Q: The target is the DUF4625 domain-containing protein from Chitinophaga.

Target sequence: MKTRYFLPAIGLIAGLCFTACEKKDPFKDNKSEGYLTLKLDGQELTITKQLTGSLHDTASNAMLVVSGMTNDNQLVTVNILFPNKQLKPGTYALDLNGFNSLGWMKTLGSAESYAADDLTLGASSSIIIESVSEKAAKGTFSGVMIHDVDETKKKTITEGKFDVTVLKLY

Starting minibinder: SRAQRIVRMFQRLAPIVIHNAVKAGMTKEEIKELVRELFPEFIEHMGRLTAPFTEEEIEEMNELFEEWLDLMFDN

Folding the sequences together gives this model.
């Protein structure tokens, strides 16, 4: 019996996120160097685990990903593309070629997943970077996200803000 | 398209995996292969949760994934 079909796929994603780190527990509360907060359809979400800021180079640009999870594993992501690897404060709107986006997922791998990105009519976002470096990032965000599967469903983020430490990945 | 949306879902999950893998001391090449291994598992999972993908959708998703993978790891 080899092809562990569904359970291994979910377990693989979650397990590899965690088991690659068993020798040191990188999921131990990282002493969170900062915060990520927002309201989702008017309800405050408290990020309590996996608060991360990650910066990595692409071929021509740099990408910042700010993410975190609630106690019940809702995932929030904020993605910002910095043209020409220039880490500058400013407004980063949705664009056709960019990865400036907002995301929410009810749990990892759930079909209940929403995004504000360039693929969906009716989505919108405002991401404002107040400060950014290879070590820290601070900003605000808001937007209207559309369900990844059912375009008639939407969720709204208001009062989004973050101030996080950043790890330059590669 | 449906293919684009599903790949975008994966693209939002992958940075968490990459971040944790870097912290665990994996090399860039090891992480690239890890992400490449995870993608087909994710696609199979989403097909069960939503609806089976057509061959055309699978082909499109694979193309989008490889393009993105090169973007993320070629620097």
């Amino acid at each position: 019996m080899k092809t562990r079909y569904f359970l291994p796929a979910i377990g693989l994603i979650a397990g590899l996120c965690f088991t690659a780190c068993e020798k040191k527990d990188p999921f131990k509360d990282n002493k969170s160097e900062g915060y990520l907060t927002l309201k989702l359809d008017g309800q405050e979400l408290t990020i309590t685990k996996q608060l991360t800021g990650s910066l990595h180079d692409t071929a021509s640009n740099a990408m910042l990903v700010v993410s975190g999870m609630t106690n019940d594993n809702q995932l929030v992501t904020v993605n910002i593309l910095f043209p020409n690897k220039q880490l500058k404060p400013g407004t980063y709107a949705l664009d056709l070629n960019g990865f400036n986006s907002l995301g929410w997922m009810k749990t990892l791998g759930s079909a209940e997943s929403y995004a504000a990105d360039d693929l969906t009519l009716g989505a919108s976002s405002s991401i404002i970077i107040e400060s950014v470096s290879e070590k820290a990032a601070k900003g605000t965000f808001s937007g209207v996200m559309i369900h990844d599967v059912d375009e008639t469903k939407k969720k709204t983020i208001t009062e989004g803000k973050f101030d996080v430490t950043v790890l330059k990945l590669y | 398209s449906r293919a684009q949306r599903i790949v975008r879902m994966f693209q939002r999950l992958a940075p968490i995996v990459i971040h944790n893998a870097v912290k665990a001391g994996m090399t860039k090449e090891e992480i690239k292969e890890l992400v490449r291994e995870l993608f087909p598992e994710f696609i199979e999972h989403m097909g069960r949760l939503t609806a089976p993908f057509t061959e055309e959708e699978i082909e499109e998703m694979n193309e989008l994934f490889e393009e993105w993978l090169d973007l993320m790891f070629d620097n």

A: All structures and outcomes here are computed predictions, untested by experiment.

Q: What do the binder swaps L13V and L71F do in the first trial?

A: They are predicted to be harmless. In helix 1, Val13 keeps leucine's contact with target Met105 and adds Leu108. In helix 3, Phe71 stays against target Thr58 but trades Phe99 for Met63. Both sites remain hydrophobic, which may explain the tolerance. The starting design remains the template, the best so far, on which each trial builds.

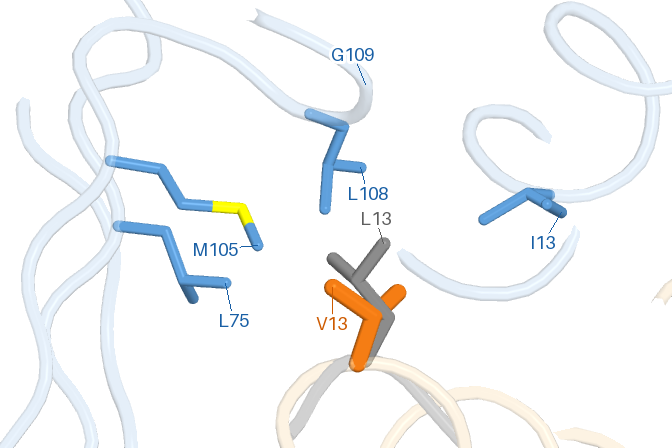
L13V near target Met105 and Leu108, with the old side chain gray, the new one orange and target residues blue. Here and below, any dashes link polar atoms that lie close in one sampled model; a bond that most other predictions lack is treated as absent in the text.

Q: What about R8E and I18V, both in helix 1?

A: The result is a much poorer predicted binder. Arg8 forms salt bridges with target Asp117 and Asp118 and rests against Leu119. Glu8 instead brings negative charge close to Asp117, and the pose shifts. Val18 still meets target Tyr170, so charge repulsion is the likelier cause.

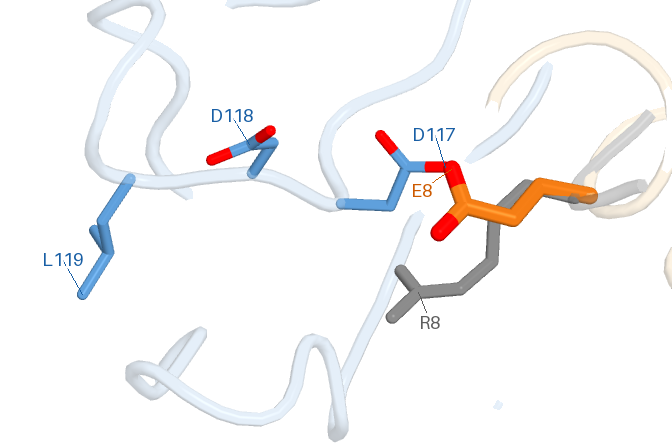
R8E beside target Asp117, Asp118 and Leu119.

Q: And F42E, E44T, M46V and N75D?

A: Together they are predicted to be very harmful. Helix 2 positions 42 and 44 have no stable target contact before or after. Met46's light touch on target Gly109 and Ala111 disappears, as does terminal Asn75's on Asp57, Thr58 and Tyr170. Binder Arg12 also loses its hydrogen bond to target Ser113. These modest changes leave so large a drop unexplained.

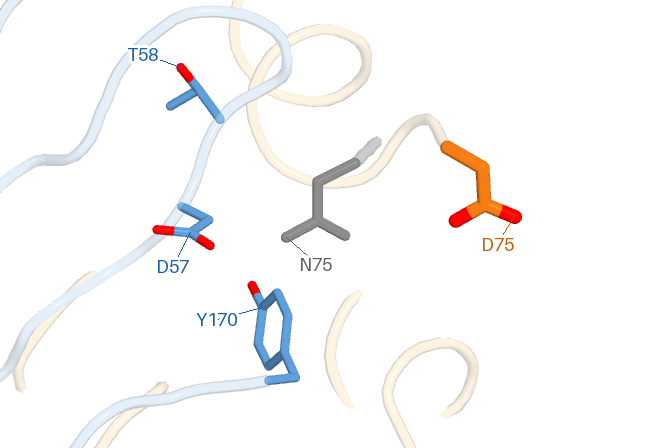
N75D with target Asp57, Thr58 and Tyr170.

Q: How does a trial of L13A, L49Q, W68F and L71F fare?

A: It is neither a better nor a poorer predicted binder. Ala13 trades target Met105 for Leu108, and Phe68 loses tryptophan's faint contact with target Phe99. In helix 2, where Leu49 only grazes the target, Gln49 hydrogen-bonds to the backbone of Ala111. Phe71 meets target Thr58 and Met63, its backbone bonding to His56. Gains and losses may cancel, and the template stays.

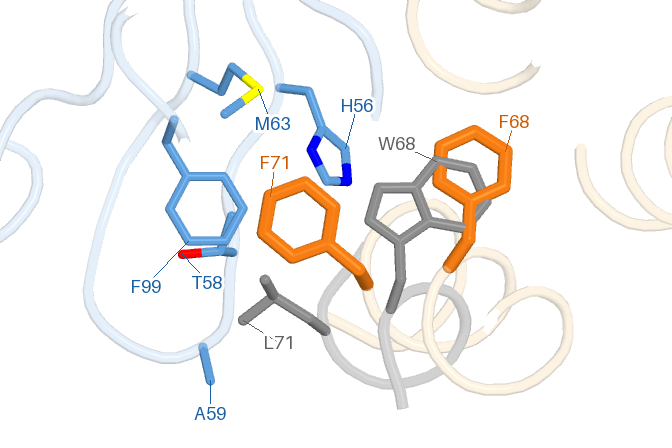
L71F and W68F near target His56, Thr58, Met63 and Phe99.

Q: What happens with R5N, R8I, R48E and F73W?

A: This is a far poorer predicted binder, with no reliable placement on the target. The swaps remove the arginines through which binder positions 5 and 8 pair with target Glu151, Asp117 and Asp118. In the template, Arg48 merely brushes target Phe6, and Phe73 lies against Tyr170. Losing positive charge at an acidic patch is a plausible cause, though no swap is isolated.

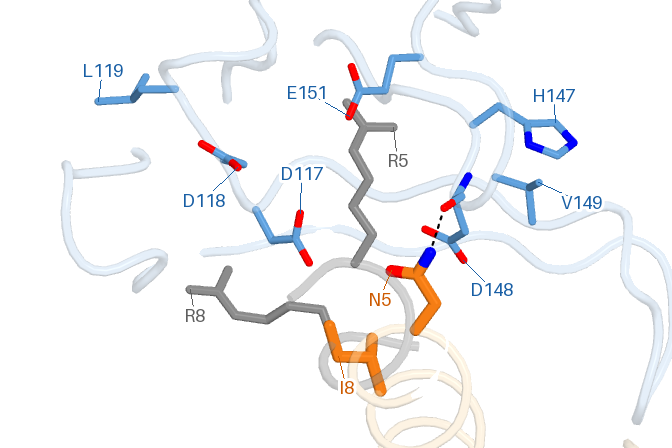
R5N and R8I with target Asp117, Asp118 and Glu151.

Q: How about K28R and H45V in helix 2?

A: The pair is predicted to be harmful. Arg28 preserves lysine's charge and its contact with target Tyr170. His45 hydrogen-bonds to the backbone of target Gly109, whereas nonpolar Val45 only skims Gly109 and Ala9. Valine also favors helices less, so position 45 is the stronger suspect.

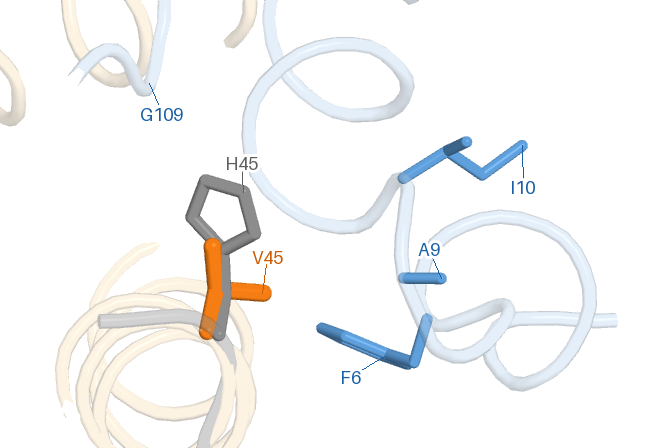
H45V near target Ala9 and Gly109.

Q: What comes of R12L with L38F?

A: They make a much poorer predicted binder. In helix 1, Arg12 hydrogen-bonds to target Ser113 and pairs with Asp148. Leucine can do neither, and instead meets target Gly103 and makes a backbone bond with Thr77. In helix 2, residue 38 moves from target Leu12 and Ile13 to Phe6 and Ile10. The pose shifts, and binder His19 loses its bond to target Ser54. The lost arginine probably matters most.

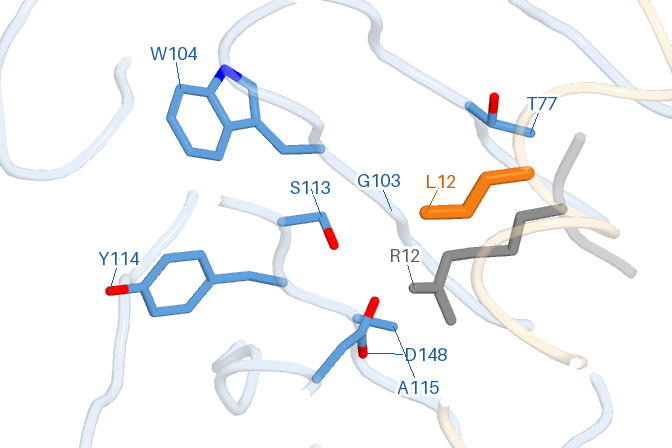
R12L among target Thr77, Gly103, Ser113 and Asp148.

Q: And R12Y with P15F?

A: These swaps are predicted to be harmful. Tyr12 lies against target Thr77 and Met105 and hydrogen-bonds to Asp117, but lacks the charge for a salt bridge with Asp148. Phe15 keeps proline's contact with target Val65 and adds His56. The pose moves, and binder Ile16 leaves target Leu75. Either the missing charge or the added bulk could be responsible.

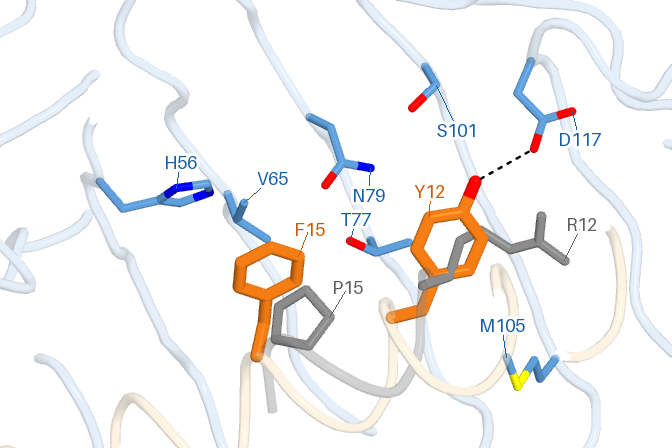
R12Y and P15F with target His56, Val65, Thr77, Met105 and Asp117.

Q: What do M9Q, V17L, E44A and L49Q do?

A: They give a poorer predicted binder. In helix 1, Gln9 keeps methionine's contact with target Met105, loses Asp148, and hydrogen-bonds to Ser113 and the Ser110 backbone. Leu17 sits more firmly against target Cys17 than valine does. Position 44 stays clear of the target, and position 49 still only grazes it. The bond from binder His19 to target Ser54 disappears, so the new bonds may not repay the losses.

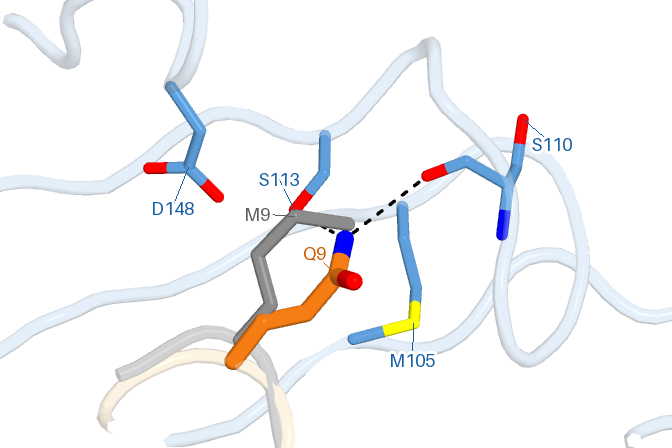
M9Q with target Met105, Ser110, Ser113 and Asp148.

Q: What about R5H, R12L, I16G and L38M?

A: The combination is predicted to be severely harmful, leaving the binder without a dependable pose. It removes the arginines that pair with target Glu151 and Asp148, along with the isoleucine that covers target Leu75. Glycine also tends to loosen helices. Methionine at 38 is a milder change, but the blame cannot be divided.

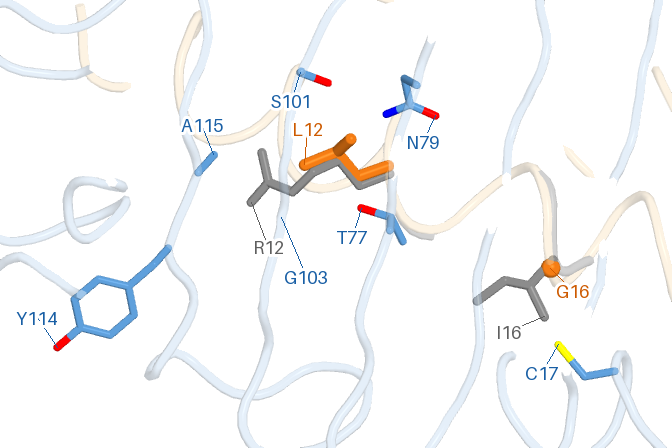
R12L and I16G overlaid on the template's pose, near target Cys17, Thr77 and Gly103.

Q: How do Q4G and L38F turn out?

A: They are predicted to be harmless, and the template stays. Near the start of helix 1, Gly4 gives up most of glutamine's contact with target Leu119. Phe38 keeps target Ile13 and exchanges Leu12 for Ala9. Since L38F is tolerated here, R12L looks more responsible for their earlier joint decline.

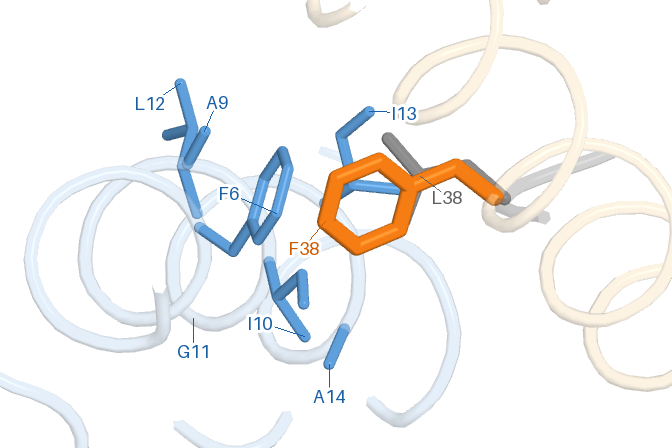
L38F beside target Ala9, Leu12 and Ile13.

Q: What does a trial of L13V, V22Y, H45E and L49Q give?

A: It gives a better predicted binder, which becomes the template. Val13 touches target Met105 and Leu108. In helix 1, the broad ring of Tyr22 extends valine's contact with target Leu169 to Leu167 and Tyr170. Glu45 drops histidine's bond to target Gly109 and meets Ala9, while Gln49 hydrogen-bonds to the backbone of target Gly109 and Ala111.

Wider hydrophobic cover and an amide that suits exposed backbone may both help. However, L13V and L49Q appear in earlier trials without a gain, and no swap is isolated.

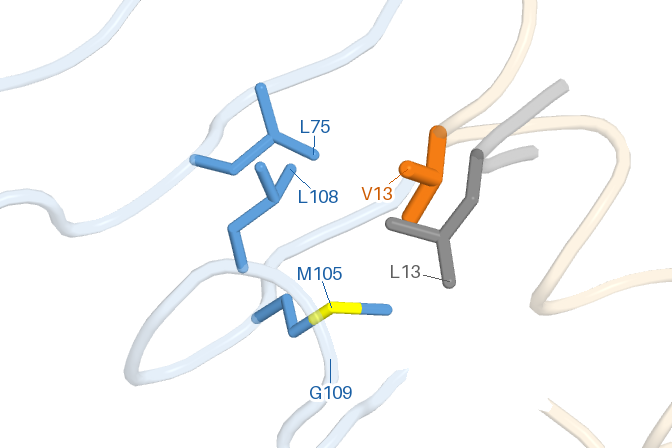
L13V with target Leu75, Met105, Leu108 and Gly109.

Q: What about F42Y and M72S?

A: Both together are predicted to be harmless, and neither is kept. Phe42 rests against target Gly109, whereas Tyr42 only brushes Met105. In helix 3, the smaller Ser72 loosens methionine's contact with target His56. Binder Arg12 gains a salt bridge to target Asp117, which may compensate.

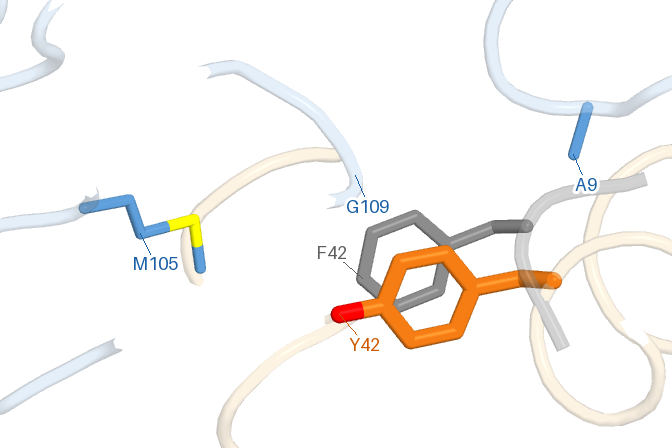
F42Y near target Ala9, Met105 and Gly109.

Q: And M26L with F73P?

A: That makes a poorer predicted binder. Binder loop position 26 has no lasting target contact either way. Pro73 still meets target Tyr170, as phenylalanine does, but the pose shifts. Binder Tyr22, Leu71 and Met72 lose target Tyr170, Thr58 and His56, respectively. Proline may distort the end of helix 3.

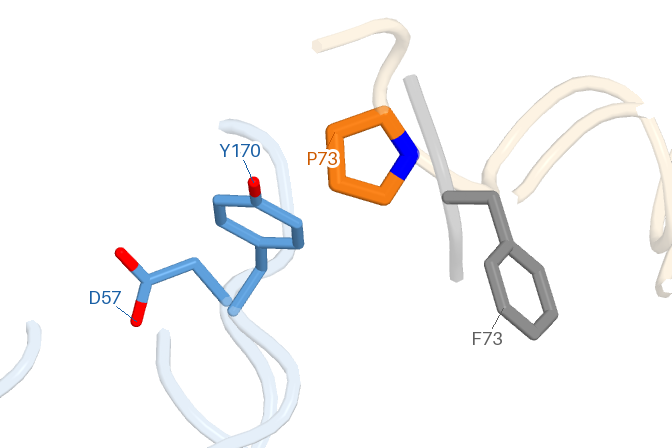
F73P beside target Asp57 and Tyr170.

Q: How do I18V and E44M fare?

A: The swaps are predicted to be harmless, leaving the template unchanged. Val18 loses isoleucine's contact with target His56 and lightly touches Leu169 and Tyr170. Met44 just reaches target Tyr5, where glutamate has no stable contact. Tolerance of I18V, though on a different template, supports blaming R8E for their earlier drop.

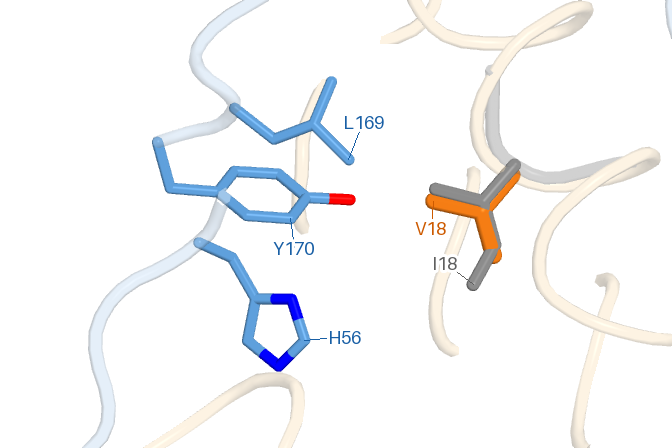
I18V near target His56, Leu169 and Tyr170.

Q: What do V17P and E63R do?

A: They are predicted to be helpful and are kept. Val17 has no persistent target contact in the template, but Pro17 nestles against target Pro26 and Phe27. Position 63 in helix 3 stays off the target. The pose shifts: binder Ile16 gains target Gln50, and Arg12 makes a backbone bond with target Thr77. Proline may bend helix 1 favorably, though an indirect effect of the charge reversal remains possible.

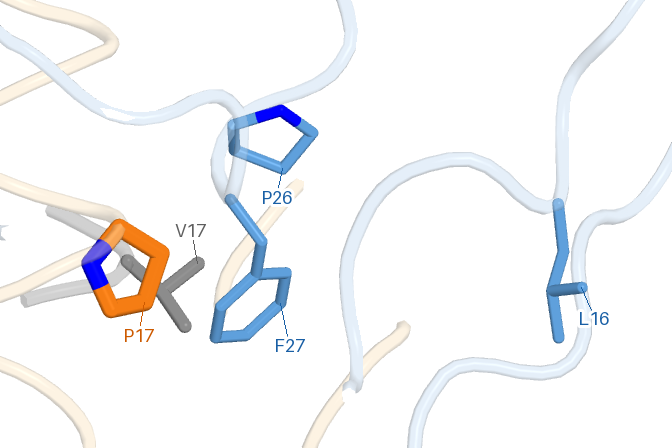
V17P with target Leu16, Pro26 and Phe27.

Q: Which design is best overall?

A: That last one is the best predicted binder, with a confidently modelled interface. It carries L13V, V17P, V22Y, H45E, L49Q and E63R.

Final sequence: SRAQRIVRMFQRVAPIPIHNAYKAGMTKEEIKELVRELFPEFIEEMGRQTAPFTEEEIEEMNRLFEEWLDLMFDN

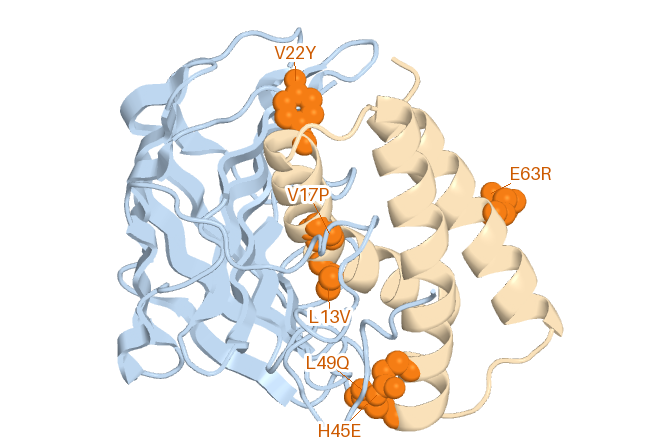
The final complex, with the target pale blue, the binder pale orange and side chains that differ from the start as orange spheres.

Q: What does this target want from a binder?

A: The predictions favor arginines at binder positions 5, 8 and 12, facing target Glu151, Asp117, Asp118 and Asp148. Further along helix 1, they favor nonpolar side chains: Met9 and Val13 against target Met105, Pro15 against Val65, Ile16 against Leu75, and Pro17 against Pro26 and Phe27. Binder Tyr22 covers target Leu167 and Leu169.

Polar side chains suit the hydrogen-bonding sites, with binder His19 at target Ser54 and Gln49 at the backbone of target Gly109 and Ala111. Binder positions 4, 13, 18, 38, 71 and 72 tolerate some variation.

Above all, the predictions argue against removing those arginines or putting negative charge beside the acidic patch. Valine at binder position 45 and proline at 73 also look unfavorable. Every trial combines swaps, so these preferences remain inferences.